Stepwise changes to a minibinder against gluconokinase

The target is gluconokinase.

Target sequence: MAVVVMGVSGCGKSSVGSELVAALAARSRAARFVEGDEVHPQANVEKMAAGIPLDDDDRMPWLEALADMMREVTECGLWAVTSCSALKRAYRDTLRRRCGRGLVFVHLDVAEDVVAGRVAGREGHFMPAALVASQFESLEALATDEVGDRRGLVVDAGGGASCAETAESVADWLCRTVKY

Starting binder sequence: MDFENMSAEEFMELFYENLPLLEKYLRRLKEDGDYEALDFLRDFFYEQGDLKIAEMVEEVMKQ

A model of the two together, with the target as the first chain:
Amino acid sequence: MAVVVMGVSGCGKSSVGSELVAALAARSRAARFVEGDEVHPQANVEKMAAGIPLDDDDRMPWLEALADMMREVTECGLWAVTSCSALKRAYRDTLRRRCGRGLVFVHLDVAEDVVAGRVAGREGHFMPAALVASQFESLEALATDEVGDRRGLVVDAGGGASCAETAESVADWLCRTVKY
Amino acid sequence: MDFENMSAEEFMELFYENLPLLEKYLRRLKEDGDYEALDFLRDFFYEQGDLKIAEMVEEVMKQ
């Protein structure tokens, strides 16, 4: 199985993804965390070395490379876990097409004002509200056909549960929907 | 400096053209213990494809 922990910046997806690998291992599902920053295509690496920002067209080959790495891990008999914002349906569809069957999205759902409060800093105005807003403007929530066993889960990440507690709940759900 | 009314594009352009100013901003966040803000910025710039800036943020977080 391949799992993408998704959500806006500030939702906790990297921490939950790391804890999820441990939680799956505790349930006898050997898993590997796949680092997205290690799979950028050479063209992206060259743009970044030249100081040229990536655009949306640069993202699609990167998403394909990430999905290929995830599939390679699953073909070795491991669960693959990554964190990726995956904010748009088109990005998720690219990952699904390339990774194949068994890709599940876990959306760490958090309200905009909660994220804004988390990142405001000690003085309350270090972070432009527009940066937080841009994440939510990009976010296309999991559609009805993207939710369900072996497809996707929405988790409330704005409450009091720790990243470890969230990961335990996700692992229980994943293991229930995948018998082996 | 007051970023409250700044657009996302204005914020990125300001710091993209002035990396020393960005470094001072990040170090102030670190000194104040604003680790959620640092983590947000690292992830934000990573997802924008600004890996050089994202690595700068990560390096500040590790200091």
């Amino acid at each position: 199985m391949a799992v993408v922990v998704m959500g806006v910046s500030g939702c906790g997806k990297s921490s939950v993804g790391s804890e999820l690998v441990a939680a799956l291992a505790a349930r006898s599902r050997a898993a590997r965390f796949v680092e997205g920053d290690e799979v950028h295509p050479q063209a992206n690496v060259e743009k970044m070395a030249a100081g040229i920002p990536l655009d949306d067209d640069d993202r699609m080959p990167w998403l394909e490379a990430l999905a290929d790495m995830m599939r390679e891990v699953t073909e070795c008999g491991l669960w693959a876990v990554t964190s990726c914002s995956a904010l748009k349906r088109a990005y998720r569809d690219t990952l699904r097409r390339r990774c194949g069957r068994g890709l599940v999205f876990v959306h760490l759902d958090v309200a905009e004002d909660v994220v804004a409060g988390r990142v405001a800093g000690r003085e309350g105005h270090f972070m432009p509200a527009a940066l937080v807003a841009s994440q939510f403007e990009s976010l296309e929530a999991l559609a009805t056909d993207e939710v369900g066993d072996r497809r996707g889960l929405v988790v409330d990440a704005g409450g009091g549960a720790s990243c470890a507690e969230t990961a335990e709940s996700v692992a229980d759900w994943l293991c229930r929907t995948v018998k082996y | 400096m007051d970023f409250e009314n700044m657009s996302a594009e204005e914020f990125m352009e300001l710091f993209y053209e002035n990396l020393p100013l960005l470094e001072k901003y990040l170090r102030r966040l670190k000194e104040d213990g604003d680790y959620e803000a640092l983590d947000f910025l690292r992830d934000f710039f990573y997802e924008q494809g600004d890996l050089k800036i994202a690595e700068m943020v990560e390096e500040v977080m590790k200091q």

Every structure and outcome below reflects a computational model's reading of the interface, and none is a laboratory measurement.

Step 1 introduces R28E/D34N/F40L/R42S, and against the starting design the variant is predicted to lose on affinity. In the starting binder, F40 lies among target V115, V119, M127, L131 and V132, while R28 touches target F126 and D34 hydrogen-bonds to the backbone of target R122. The variant has no reliable modelled placement. A smaller leucine may underfill the hydrophobic patch, but its effect is not isolated.

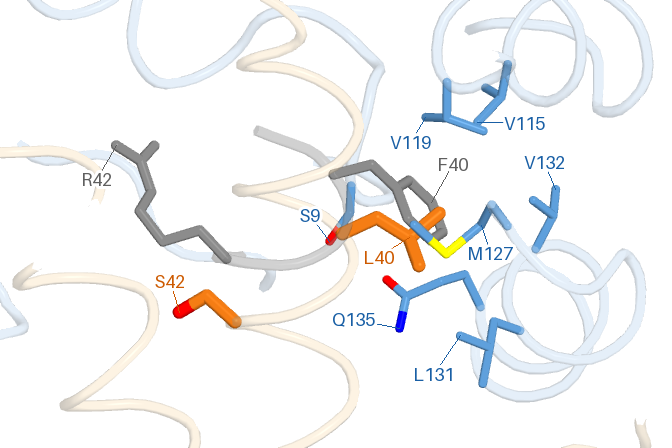
F40L and R42S with target V119, M127 and L131, showing old side chains in gray, new ones in orange and target residues in blue. Throughout, dashed lines are the polar contacts of just the one model drawn; the text counts only contacts that most of the models share.

Step 2 tests D43E/F44W/E47D/I53L. With these changes, affinity is predicted to rise, and all are carried forward. Binder W44 keeps the phenylalanine's contacts with target L131 and Q135 and adds hydrogen bonds, including to S134 and the L131 backbone. Its indole offers both a broad nonpolar face and a donor. The longer E43 retains the salt bridge to target K13 and reaches the G10 backbone, while the shorter D47 adds hydrogen bonds to target S9 and Q135. Position 53 makes no lasting contact.

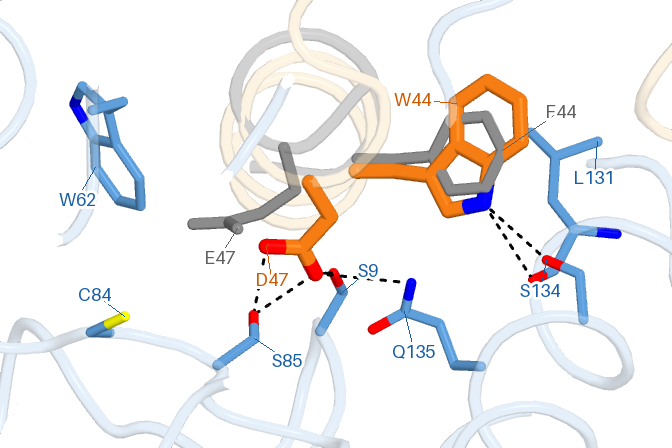
E47D and F44W with target S9, S85, L131, S134 and Q135.

In step 3, the interaction between the target and the E4F/L29A/A37N/D47L variant is predicted to suffer greatly. The model cannot place this binder with confidence. Leucine cannot reproduce the side-chain hydrogen bonds from binder D47 to target S9, S85 and Q135, and asparagine may crowd the spot where A37 meets target V119.

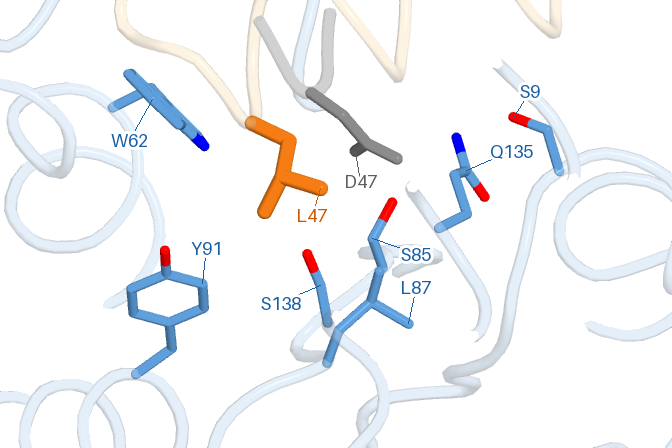
D47L with target S9, S85, L87 and Q135.

Step 4 introduces E4A/R28K/E43Y/Y46E. Against the running best, the variant roughly ties on predicted affinity and is not kept. Binder Y43 gives up the salt bridge to target K13 but still lies against that residue and hydrogen-bonds to S14. Binder K28 trades target E123 and F126 for H125, and E46 meets target W62. The gains and losses may cancel.

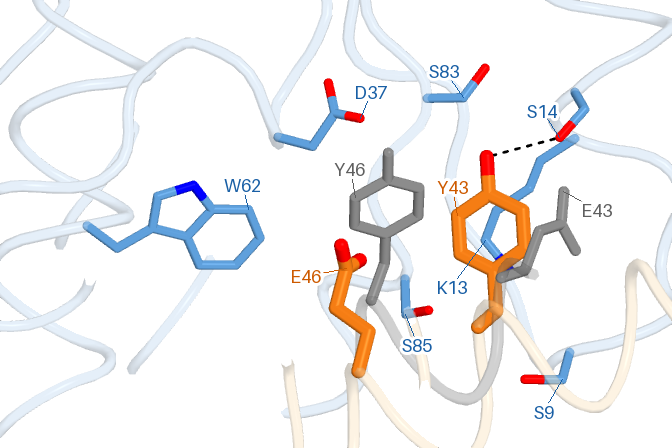
E43Y and Y46E with target K13, S14, D37 and W62.

Step 5 tests A8V/L51Y. Should the binder carry this pair, its affinity is expected to rise, so both are retained. Binder V8 rests against target A130 and L131, which alanine only grazed, and Y51 takes over the leucine's contact with target H40. Fuller nonpolar contact plausibly explains the gain, which comes despite the loss of the salt bridge between binder R28 and target E123.

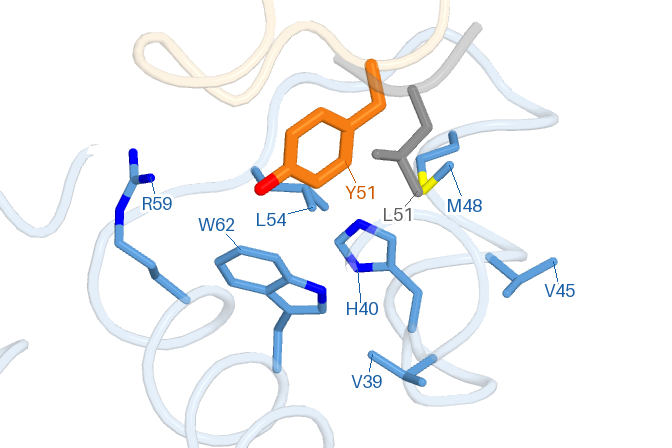
L51Y with target H40, M48 and L54.

In step 6, the modelled interaction benefits from E4S/Y25E/D32N/Q48V, which becomes the running best. Binder N32 replaces a negative charge near target E123 with a hydrogen bond to it, probably relieving repulsion. Binder S4 keeps its backbone hydrogen bond to target A129 and, like the neighboring F3, gains one to H125. Binder E25 lies against target F126 instead of bonding to its backbone, and position 48 stays peripheral.

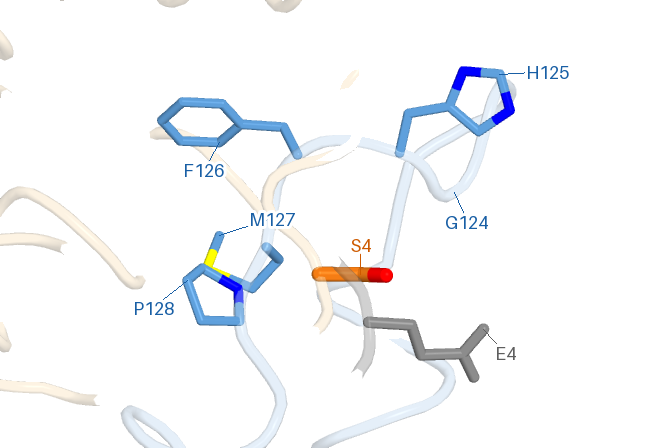
E4S with target H125, F126 and P128.

Step 7 introduces A37V/R42Y/W44L/Y51R, and the variant loses heavily to the running best on predicted affinity. Binder L44 retains only target L131, giving up the tryptophan's hydrogen bonds and its contact with Q135. Binder Y42 touches target S14 without the arginine's hydrogen bond, R51 moves from target H40 to D37, and V37 adds target F126. The stripped contacts at position 44 are a likely contributor.

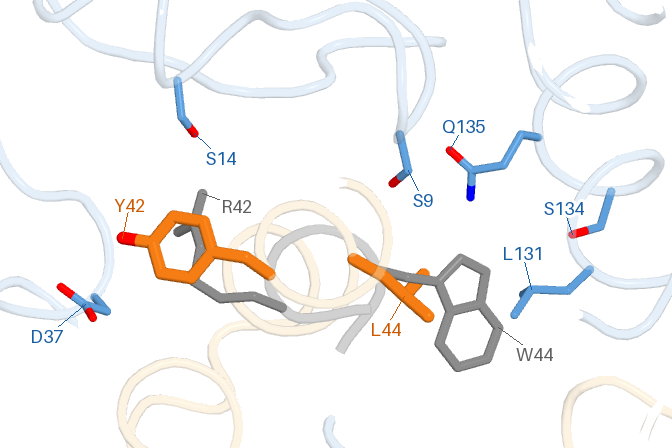
W44L and R42Y with target S14, L131, S134 and Q135.

Step 8 tests S4G/Y16W/A37Q/L41F. With these changes, predicted affinity falls sharply. Binder G4 preserves its backbone bonds, Q37 still meets target V119, F41 adds target L131, and W16 loses a marginal contact. Nearby, binder D2 and F3 release target H125, perhaps because glycine loosens the loop. The contacts do not fully explain so large a drop.

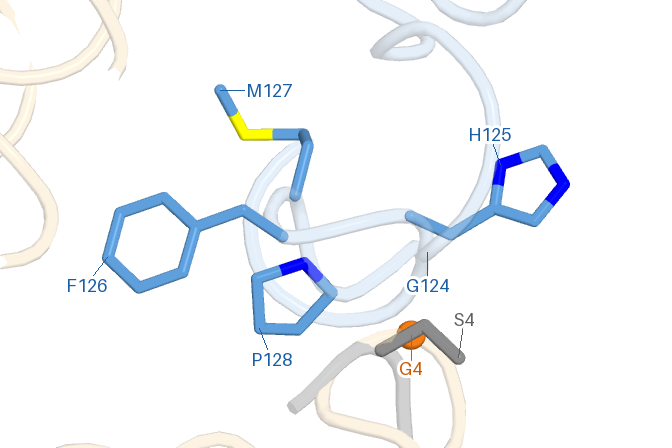
S4G with target H125, F126 and P128.

In step 9, the predicted interaction suffers severely with S4D/Y16H/D34P/F40L. Binder L40 keeps target V119 and M127 but no longer reaches V115, L131 or V132, consistent with an underfilled patch. Binder P34 loses the hydrogen bond to target R122. Binder D4 still bonds to target H125, but the backbone pairing with H125 and A129 disappears.

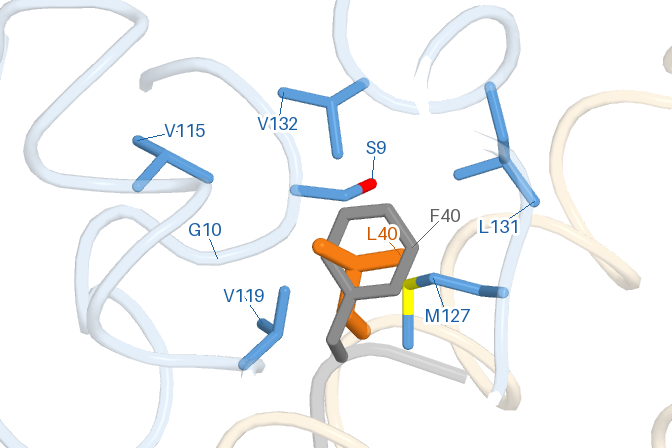
F40L with target V115, V119, M127, L131 and V132.

Step 10 introduces F3H/V48Q, which is predicted to lose on affinity against the running best. Binder H3 keeps the same contacts with target H125 and F126, and Q48 remains at the fringe. Histidine may be a poorer nonpolar partner for F126. The salt bridge from binder R28 to target E123 also goes, but the same loss accompanied a gain in step 5, so the cause is unclear.

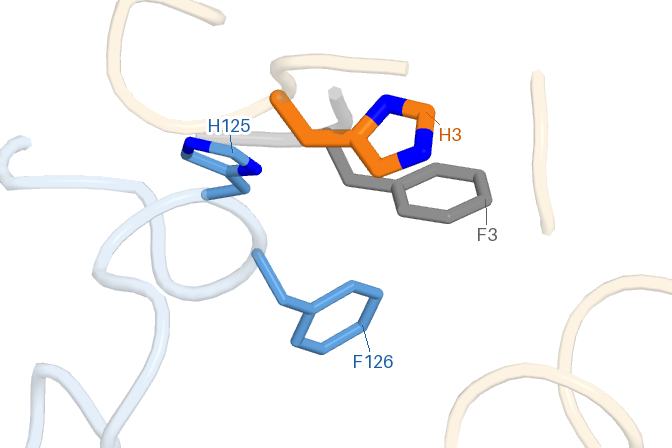
F3H with target H125 and F126.

Step 11 tests E25A/E36Q/R42Q/D47E. Should the binder carry these, its affinity is expected to fall steeply. Binder E47 holds target S85 but loses the bonds to R59 and Q135, suggesting that the shorter aspartate fits this polar site better. Binder Q42 loses target S14. Binder Q36 stays beside target R118 without a complementary charge, and A25 still touches target F126.

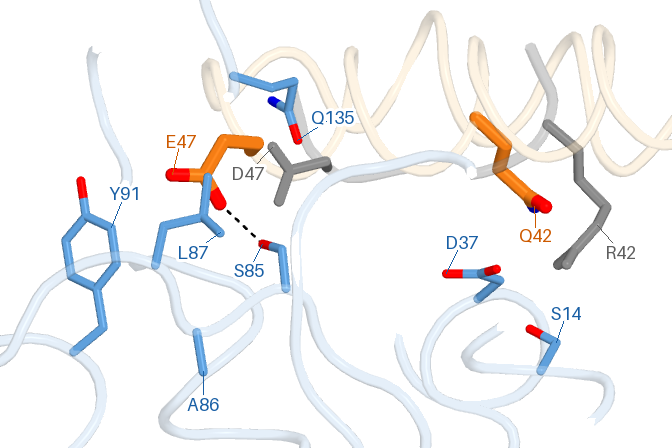
D47E and R42Q with target S14, S85 and Q135.

In step 12, the interaction is predicted to benefit from M6F/D39Q/A54G/E55N, and the set is carried forward. Binder F6 replaces methionine against target P128, a pairing that suits an aromatic ring. Binder Q39 just brushes target S15, and positions 54 and 55 make no lasting contact. Elsewhere, binder G49 gains a backbone hydrogen bond to target L54, and Y51 bonds to target D37 and H40. Part of the gain may therefore be indirect, through a resettling of the binder's last helix.

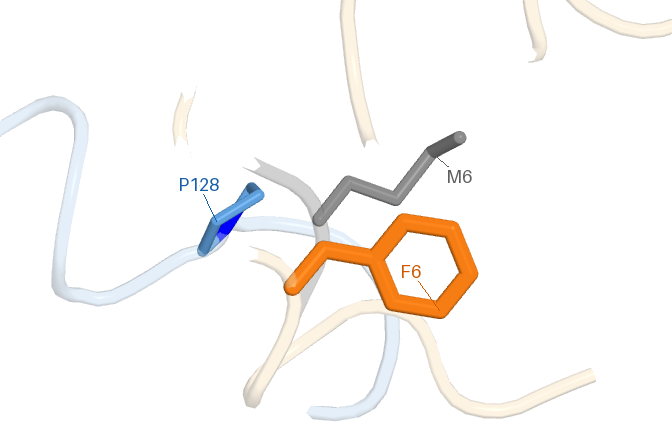
M6F with target P128.

Step 13 introduces D2S/F15G/E36R/E43R. Against the running best, the variant loses heavily on predicted affinity, and no dependable complex emerges. Binder E36 and E43 sat beside target R118 and K13, so arginines there would probably be repelled. Glycine also removes the binder F15 ring from target F126 and may destabilize the first helix.

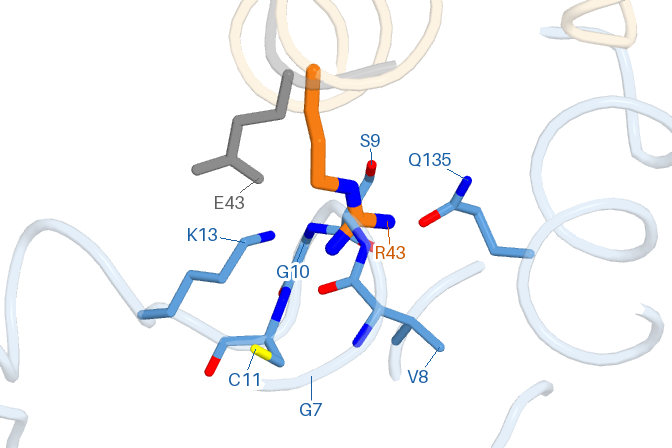
E43R, overlaid on the earlier design's pose, with target S9, G10 and K13.

Step 14 tests F15I/Q39N/W44H/G49F. With these changes, affinity is predicted to fall. Binder I15 loses target F126, and N39 loses its faint contact. Binder H44 keeps target L131 and hydrogen-bonds to Q135, but lacks the tryptophan's bonds to S134 and the L131 backbone. Binder F49 touches target H40, L54, D58, R59 and W62 while giving up the glycine's backbone bond, and this added surface apparently does not offset the losses.

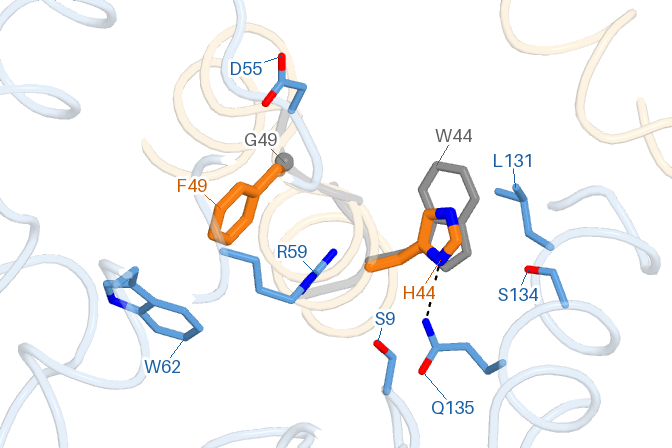
W44H and G49F with target R59, W62, L131 and Q135.

In step 15, the interaction between the target and the S4A/A37I/F40A/D47H variant is predicted to suffer greatly. Its placement is too uncertain to assign contacts. Alanine removes the binder F40 ring from the hydrophobic patch, histidine cannot keep the salt bridge from D47 to target R59, and isoleucine adds bulk against target V119. Any of these could contribute.

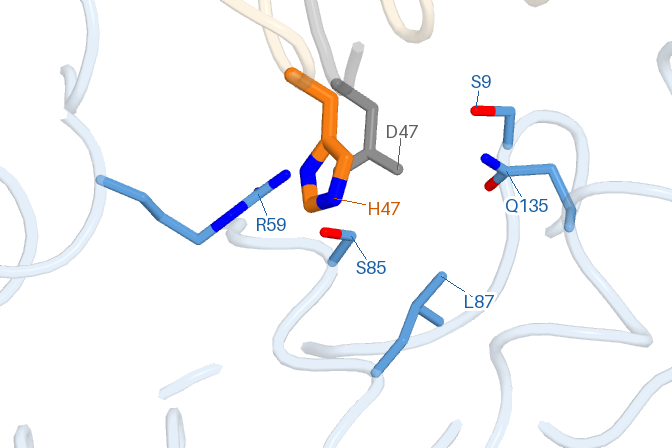
D47H, overlaid on the earlier design's pose, with target R59, S85 and Q135.

Step 16 introduces Y16F/E25D/N32S/F40Y, and the variant falls far below the running best in predicted affinity, again without a trustworthy placement. Tyrosine would push a hydroxyl into the largely nonpolar site of binder F40. The shorter S32 and D25 may also fail to reach target E123 and F126, respectively.

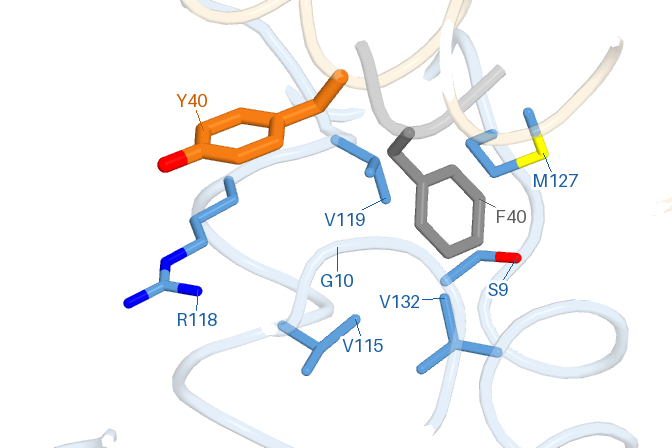
F40Y, with target V115, V119, M127 and V132.

The best design overall comes from step 12 and combines the changes of steps 2, 5, 6 and 12. Its modelled interface is confident, and its predicted affinity is far above that of the starting binder.

Final binder sequence: MDFSNFSVEEFMELFYENLPLLEKELRRLKENGDYEALQFLREWFYDVGDYKLGNMVEEVMKQ

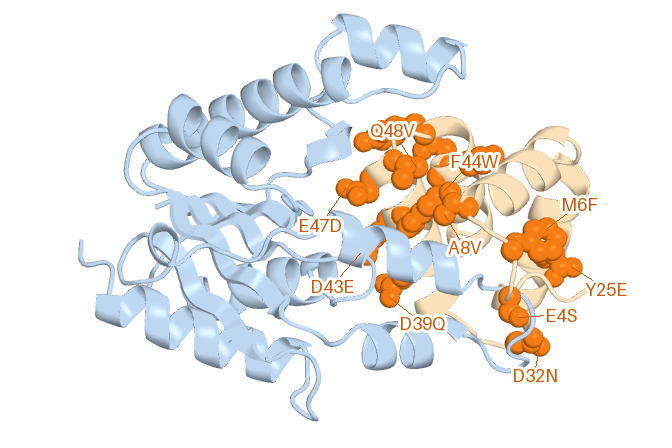
The final complex, with the target in pale blue, the binder in pale orange and side chains that differ from the start as orange spheres.

Because changes always came in groups, the preferences at single positions are inferences. The predictions favor a hydrophobic center, with binder F40 filling the patch around target V119, M127 and L131, W44 beside target L131 and S134, and a small alanine at 37. Around target F126, P128 and A130, they favor nonpolar side chains at binder positions 3, 6, 8, 11 and 15, with the loop around S4 pairing its backbone with target H125 and A129.

At the polar sites, the predictions favor a short acid at binder 47 for target R59, S85 and Q135, a neutral amide at 32 beside target E123, and tyrosine at 51 for target D37 and H40. Glutamates suit binder 36 and 43, next to target R118 and K13, although tyrosine at 43 appears tolerable. The changes to avoid are those seen only in variants predicted to bind more weakly: replacing F40, F15 or D47, shrinking W44, enlarging A37, and placing positive charge at 36 or 43.